Researcher: The target is glutathione transferase from Chinchilla lanigera.

Target sequence: LAGKTAIEQCQVDAIVDTLNDFMSSFPWTEKNQEVKSHVFNELLTREAPHLLQDLETYLGDKEWLIGNSVTWADFYWDICSTTLLVFKPDLLDSHLRLVTLRKKVQAIPRIAAWVQRRPQTKL

Starting minibinder: MSKKERRKTRLRTLRKLDKALKSGGDESSPEVKRLLSLLRSLSSSSSSSSFFSYAFYKFFFFYFDKH

Here is the predicted structure of the unmutated complex.
């Protein structure tokens, strides 16, 4: 999952860092719901489209983000995007390649079983 | 460098690296070495964030049947 070569491991780390830098900008622990909602809306409407476009351009016609098989980068993309879609369900409407990647990750047999059993709670 | 600039630079660097590798580059190629060095310099400690910990925990349960 970390990639098979040192080069692939570096590429996976870079994607995960990029996704995590964005996700860490959200005020997950903010107690003031009005402030939280405002910041979430700003990030999802103004910042997320830029990242999503860049990420989709990087994915291009490739089957996975890195290398020839699924890696941690693909799983992390699925985790991050699933979380954000709770807050903005139309987030990926214009990014069909990224949606296809989510579907491929979720179709992996162990992941598919997990998706069926996953609690549906909002945090 | 701002987080936004860092993210953009990382993704641009990754695209250049894909191109170099497709053109036959490897770990000994000067351009591949340069691009890898740049990616390492753009590394962050974001893996310690509260969201990353949550995401890593969820991945662990994704990958293994938990009980």
């Amino acid at each position: 999952l970390a990639g098979k070569t040192a080069i692939e491991q570096c590429q996976v780390d870079a994607i995960v860092d990029t996704l995590n830098d964005f996700m860490s900008s959200f005020p997950w622990t903010e107690k003031n719901q009005e402030v939280k909602s405002h910041v979430f809306n700003e990030l999802l409407t103004r910042e997320a489209p830029h990242l999503l476009q860049d990420l989709e351009t990087y994915l291009g016609d490739k089957e996975w983000l890195i290398g020839n098989s699924v890696t941690w980068a693909d799983f992390y993309w699925d985790i991050c995007s699933t979380t954000l879609l709770v807050f903005k369900p139309d987030l990926l409407d214009s990014h069909l390649r990224l949606v296809t990647l989510r579907k491929k990750v979720q179709a992996i047999p162990r992941i598919a079983a997990w998706v069926q059993r996953r609690p549906q709670t909002k945090l | 460098m701002s987080k936004k600039e860092r993210r953009k630079t990382r993704l641009r660097t990754l695209r250049k690296l894909d191109k170099a590798l497709k053109s036959g580059g490897d770990e000994s190629s000067p351009e591949v070495k340069r691009l890898l060095s740049l990616l390492r310099s753009l590394s962050s400690s974001s893996s310690s964030s509260s969201f990353f910990s949550y995401a890593f925990y969820k991945f662990f349960f994704f990958y293994f049947d938990k009980h």

All structures and outcomes here are computed predictions, with no experimental confirmation.

The first design is K4R/Y54A/F59L. What do the original residues touch, and what happens?

Modeller: Binder Lys4 pairs with target Glu47, Tyr54 meets target Leu123, and Phe59 rests against target Leu1, Trp72, Phe75 and Ile79. Predicted binding is about unchanged, so the start remains the running best. Arg4 keeps the salt bridge and adds target His50, Ala54 loses contact, and Leu59 retains only Ile79. Neither original ring seems essential.

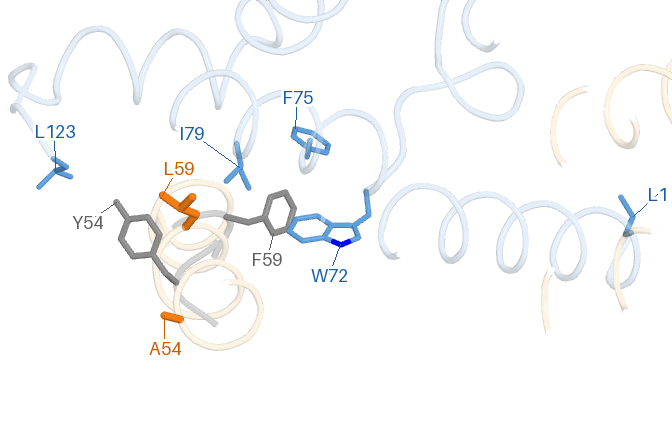
F59L and Y54A near target Trp72, Ile79 and Leu123, with old side chains gray, new ones orange and target residues blue. The close-ups each come from a single predicted structure, whose polar contacts are dashed; some don't hold up in repeat predictions, and the text doesn't count them.

Researcher: What about R10H/L14Y/F61M?

Modeller: Binder Arg10 pairs with target Asp21, Leu14 sits among target Gln11, Ala14, Ile15 and Tyr58, and Phe61 grazes target Trp114. The design is computed to be highly unfavorable. No reliable pose emerges; tyrosine may crowd the leucine's site, and histidine may forfeit the salt bridge.

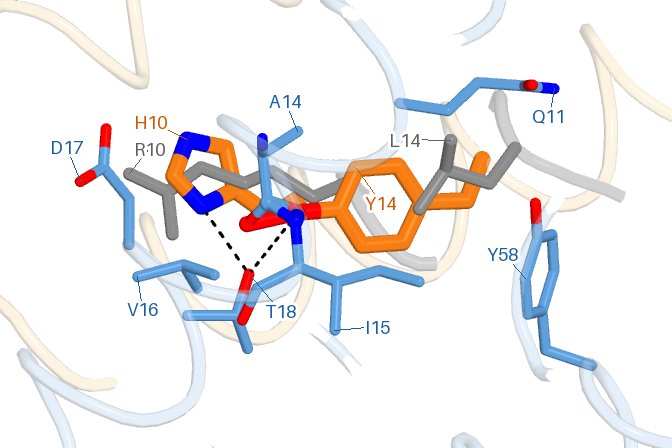
L14Y and R10H near target Gln11, Ala14, Asp17 and Tyr58.

Researcher: And D18Q/F59I/K66I?

Modeller: Binder Asp18 hydrogen-bonds to target Gln11, touches Tyr58 and pairs with Lys62. Phe59 covers the target's Trp72 patch, while Lys66 has no steady partner. These mutations are expected to hurt. Ile59 still reaches that patch, but Gln18 keeps only Tyr58, so the lost polar bonds are the likelier cause.

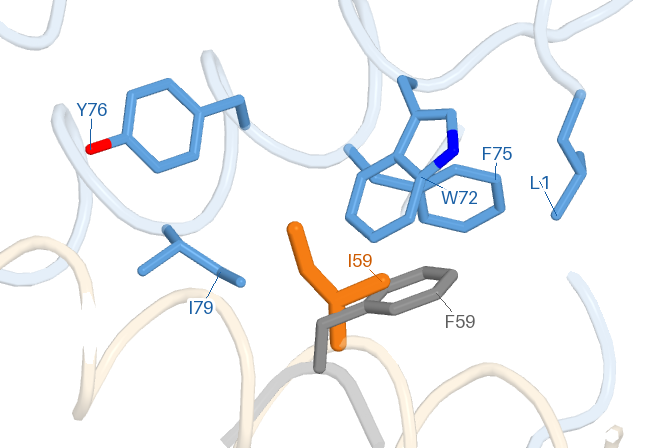
F59I beside target Trp72, Phe75, Tyr76 and Ile79.

Researcher: How does F51W/F59I fare?

Modeller: Binder Phe51, on the third helix with Phe59, contacts target Met23, Trp28, Cys80 and Thr83. The design roughly ties the running best in silico. Trp51 keeps only Trp28, and Ile59 has no steady contact. The contacts don't explain why these losses cost so little.

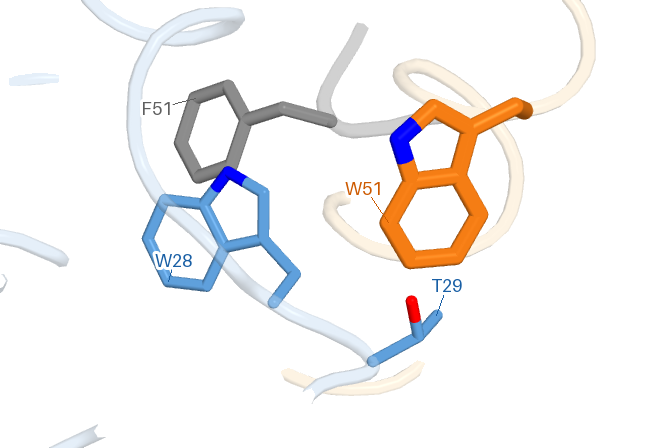
F51W near target Trp28 and Thr29, with the old binder overlaid on the new pose.

Researcher: What does L11M/L14N/L17F do?

Modeller: On the binder's first helix, Leu11 lies against target Thr18, Asp54, Leu55 and Tyr58, while Leu14 and Leu17 share target Gln11. The design is predicted to bind far more weakly. Met11 shifts toward target Ile15 and Phe17 adds target Ile7. Asn14 hydrogen-bonds to Gln11 but leaves target Ala14 and Ile15, suggesting that a polar group poorly replaces hydrophobic packing here.

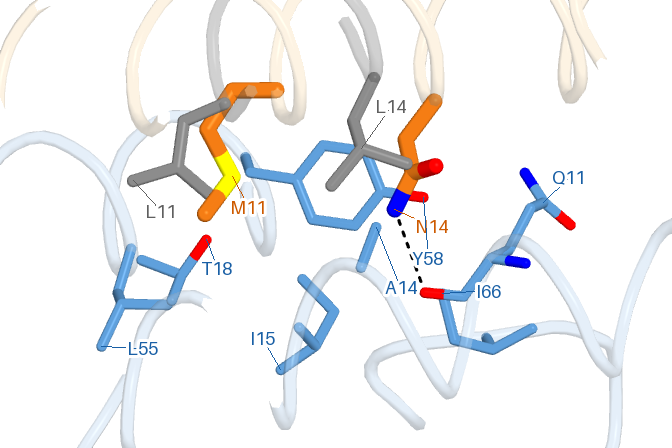
L11M and L14N near target Gln11, Ile15, Thr18 and Tyr58.

Researcher: What comes of K4H/D18I/E27V?

Modeller: Binder Lys4 and Asp18 form salt bridges to target Glu47 and Lys62, and loop residue Glu27 touches target Ile7. This design underperforms badly in silico, with no dependable pose. Removing charges at both ends of the first helix may leave it poorly anchored.

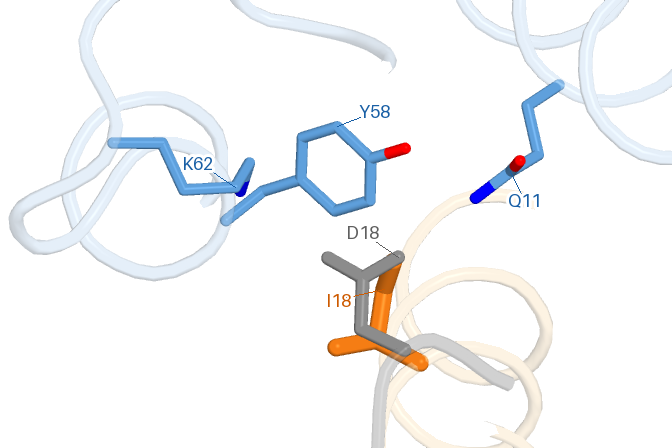
D18I beside target Gln11, Tyr58 and Lys62.

Researcher: And R7W/F52V/F61L?

Modeller: Binder Arg7 lies over target Thr18, Asp21 and Phe22, Phe52 meets target Asn20 and Tyr76, and Phe61 brushes target Trp114. The computed effect is about neutral. Trp7 packs against target Thr18, Phe22, His50 and Leu51 and hydrogen-bonds to Asp54. Val52 keeps only Asn20 and Leu61 loses touch, so gains and losses may cancel.

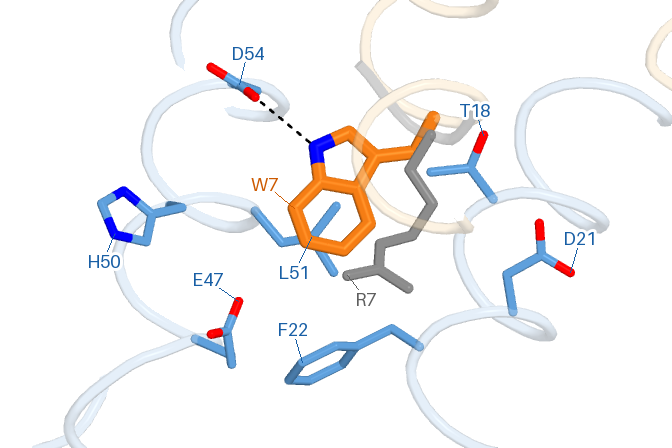
R7W among target Thr18, Phe22, His50, Leu51 and Asp54.

Researcher: How about L11F/L17R/Y63A?

Modeller: Binder Leu11 sits between target Thr18 and Tyr58, Leu17 meets target Gln11, and Tyr63 contacts target Leu1 and Arg110. The combination is expected to hurt greatly. Its placement is uncertain, but phenylalanine could be too bulky, and alanine gives up a ring's packing.

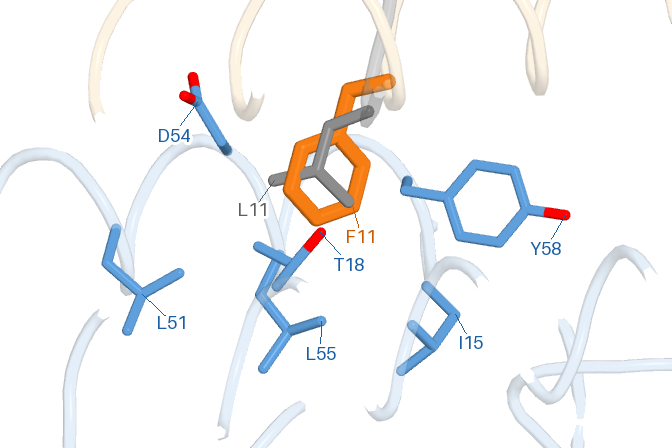
L11F among target Thr18, Asp54, Leu55 and Tyr58.

Researcher: What does S50P do alone?

Modeller: Binder Ser50 starts the third helix without a steady target contact. Predicted binding hardly moves, and the start is still the running best. Pro50 reaches target Thr29. Proline is probably tolerated because a helix's first turn needs no backbone NH for helical hydrogen bonds.

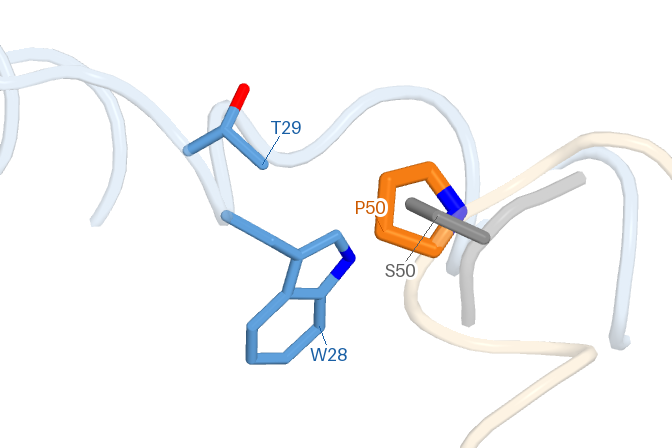
S50P beside target Trp28 and Thr29.

Researcher: And E27A/F52Y/D65G?

Modeller: Binder Glu27 touches target Ile7, Phe52 meets target Asn20 and Tyr76, and Asp65 pairs with target Arg117. The design outperforms the start in silico and becomes the running best. Tyr52 retains Tyr76, Ala27 only skims the target, and Gly65 loses the salt bridge. Elsewhere, binder Asp18 gains a hydrogen bond to target Tyr58, and binder Tyr63 reaches target Phe75. Better overall seating may be responsible, but no single mutation can be credited.

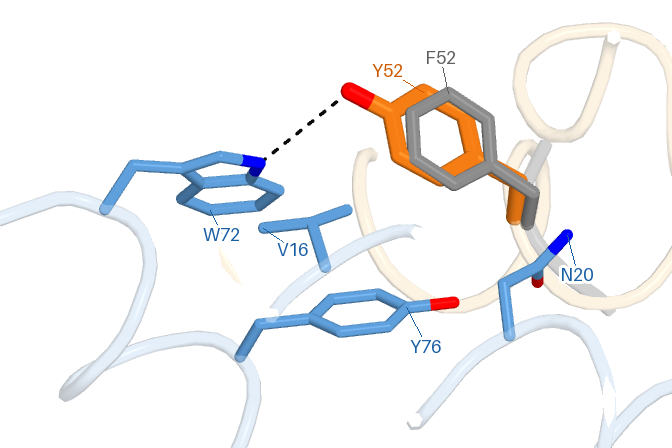
F52Y near target Val16, Asn20, Trp72 and Tyr76.

Researcher: What happens with S43K/S46L?

Modeller: In the binder loop before the third helix, Ser43 grazes target Asp17, and Ser46 hydrogen-bonds to target Asp17 and Asn20. The pair is computed to be favorable and is carried forward. Lys43 forms a salt bridge with target Asp13, Leu46 packs against target Val16 and Asn20, and binder Ser44 picks up a bond to Asp17. The loop seems better matched to this acidic, partly hydrophobic surface.

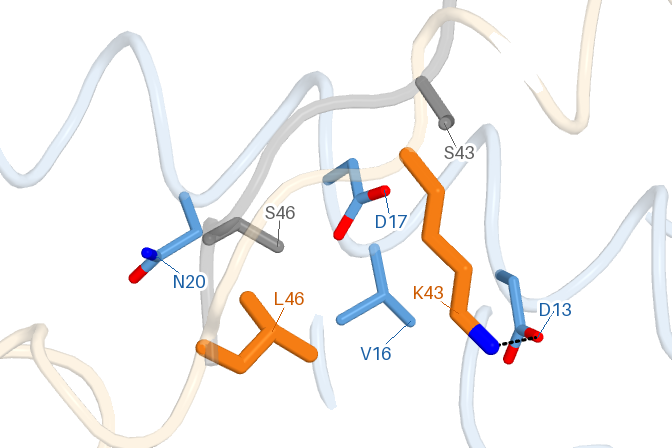
S46L and S43K near target Asp13, Val16, Asp17 and Asn20.

Researcher: And F56K?

Modeller: Binder Phe56 leans on target Trp72. The mutant is predicted to bind more tightly and becomes the running best. Lys56 scarcely reaches Trp72, while binder Phe51 gains target Thr83 and some other packing is lost. The contacts offer no clear explanation.

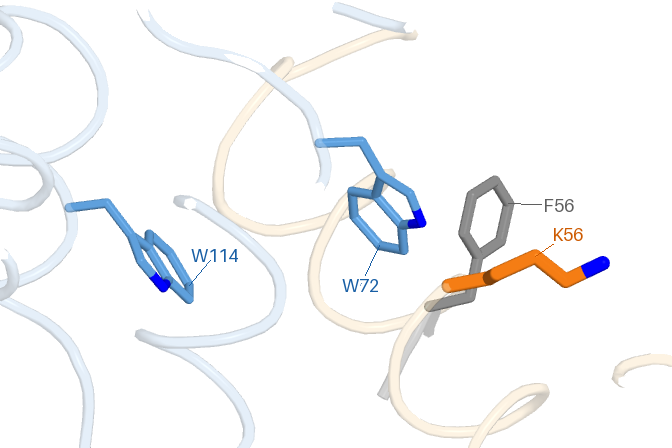
F56K near target Trp72 and Trp114.

Researcher: How does L39W/S49H/F62V fare?

Modeller: Binder Leu39, on the second helix, contacts target Cys10 and Ala14. Ser49 hydrogen-bonds to target Asn20 and Ser24, and Phe62 meets target Trp114. Much weaker binding is predicted, without a trustworthy pose. The larger residues at 39 and 49 may not fit against the target helix.

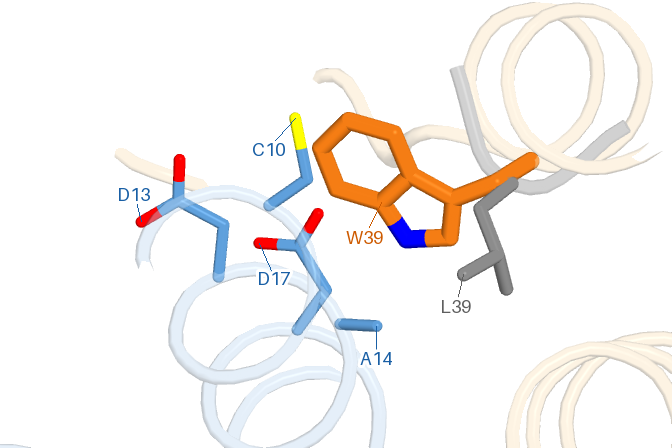
L39W beside target Cys10, Asp13, Ala14 and Asp17.

Researcher: What about D18E/K56H?

Modeller: Binder Asp18 now bonds to target Gln11, Tyr58 and Lys62, and Lys56 brushes target Trp72. This design underperforms the running best in silico. His56 remains peripheral, while Glu18 keeps the salt bridge but loses the hydrogen bonds. Aspartate's shorter reach may matter, though losing Lys56 could also contribute.

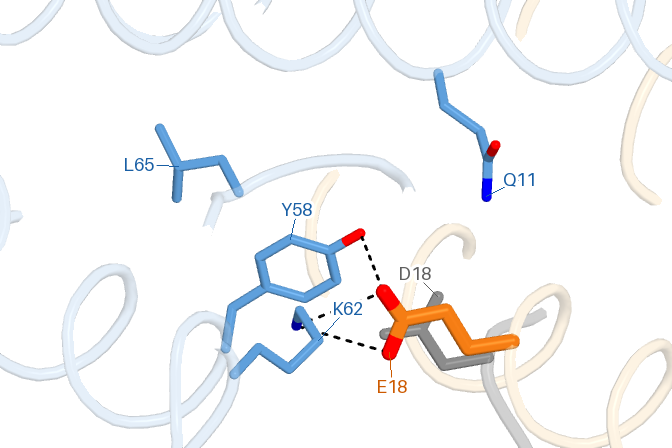
D18E beside target Gln11, Tyr58 and Lys62.

Researcher: And R7I/S44M/F51Y?

Modeller: Binder Arg7 covers target Thr18, Asp21 and Phe22, Ser44 bonds to target Asp17, and Phe51 sits between target Trp28, Tyr76 and Thr83. These mutations are expected to help and are kept. Binder Ile7 holds the same partners, Met44 packs against Asp17 while keeping its backbone bond, and Tyr51 adds a hydrogen bond to Thr83. That hydroxyl plausibly helps by adding a bond without disturbing packing, although its effect isn't isolated.

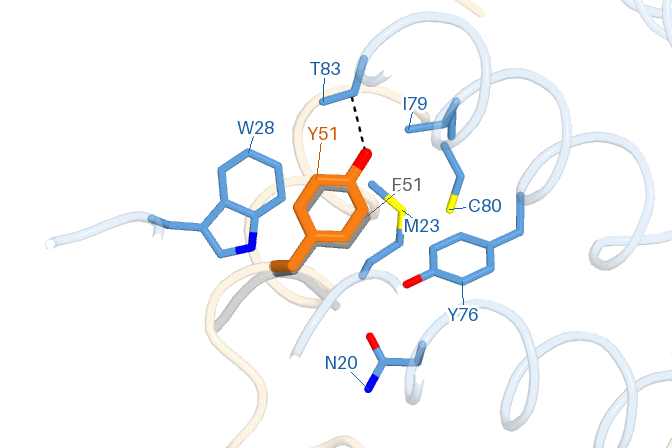
F51Y among target Met23, Trp28, Tyr76, Cys80 and Thr83.

Researcher: What does L39R/Y51H/K56L do?

Modeller: Binder Leu39 rests on target Cys10 and Ala14, Tyr51 fills the pocket by target Thr83, and Lys56 skims target Trp72. The result is computed to be strongly unfavorable. The pose shifts: Arg39 pairs with target Asp13, His51 hardly reaches Thr83, and Leu56 has no steady partner. The new salt bridge apparently cannot replace the lost hydrophobic packing.

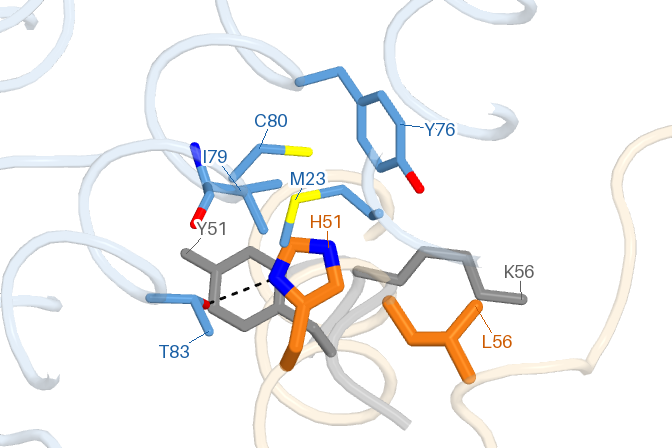
Y51H and K56L with target Met23, Tyr76 and Thr83, the old binder overlaid on the new pose.

Researcher: Which design is best overall?

Modeller: The one carrying R7I/E27A/S43K/S44M/S46L/F51Y/F52Y/F56K/D65G, which is predicted to bind far more tightly than the start, with a confidently modelled interface.

Its sequence: MSKKERIKTRLRTLRKLDKALKSGGDASSPEVKRLLSLLRSLKMSLSSSSYYSYAKYKFFFFYFGKH

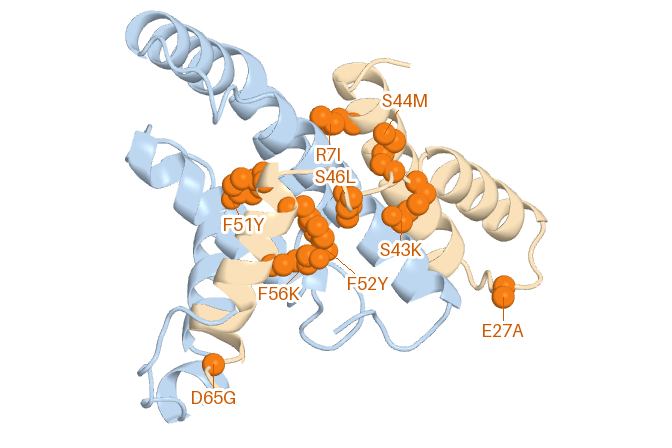
The final complex, with the target pale blue, the binder pale orange and mutated side chains as orange spheres.

Researcher: What does this target want from a binder?

Modeller: The predictions favor leucines at binder positions 11, 14 and 39, against target Thr18, Ile15 and Cys10 respectively, and aspartate at 18 to link target Gln11 and Lys62. Positive residues at binder 4, 10 and 43 complement the target's acidic side chains, while hydrophobic residues at 44 and 46 lie along target Asp17 and Asn20. Tyrosines at binder 51 and 52 combine packing with hydrogen bonds to target Thr83 and Trp72. Lysine is favored at 56, the only gain traced to a single mutation, whereas 7, 50, 54 and 59 look tolerant.

The predictions argue against replacing binder Asp18, putting bulky or polar residues at 11, 14 or 39, and using histidine at 51. Each of those warnings rests on combined mutations, so the individual effects remain inferences.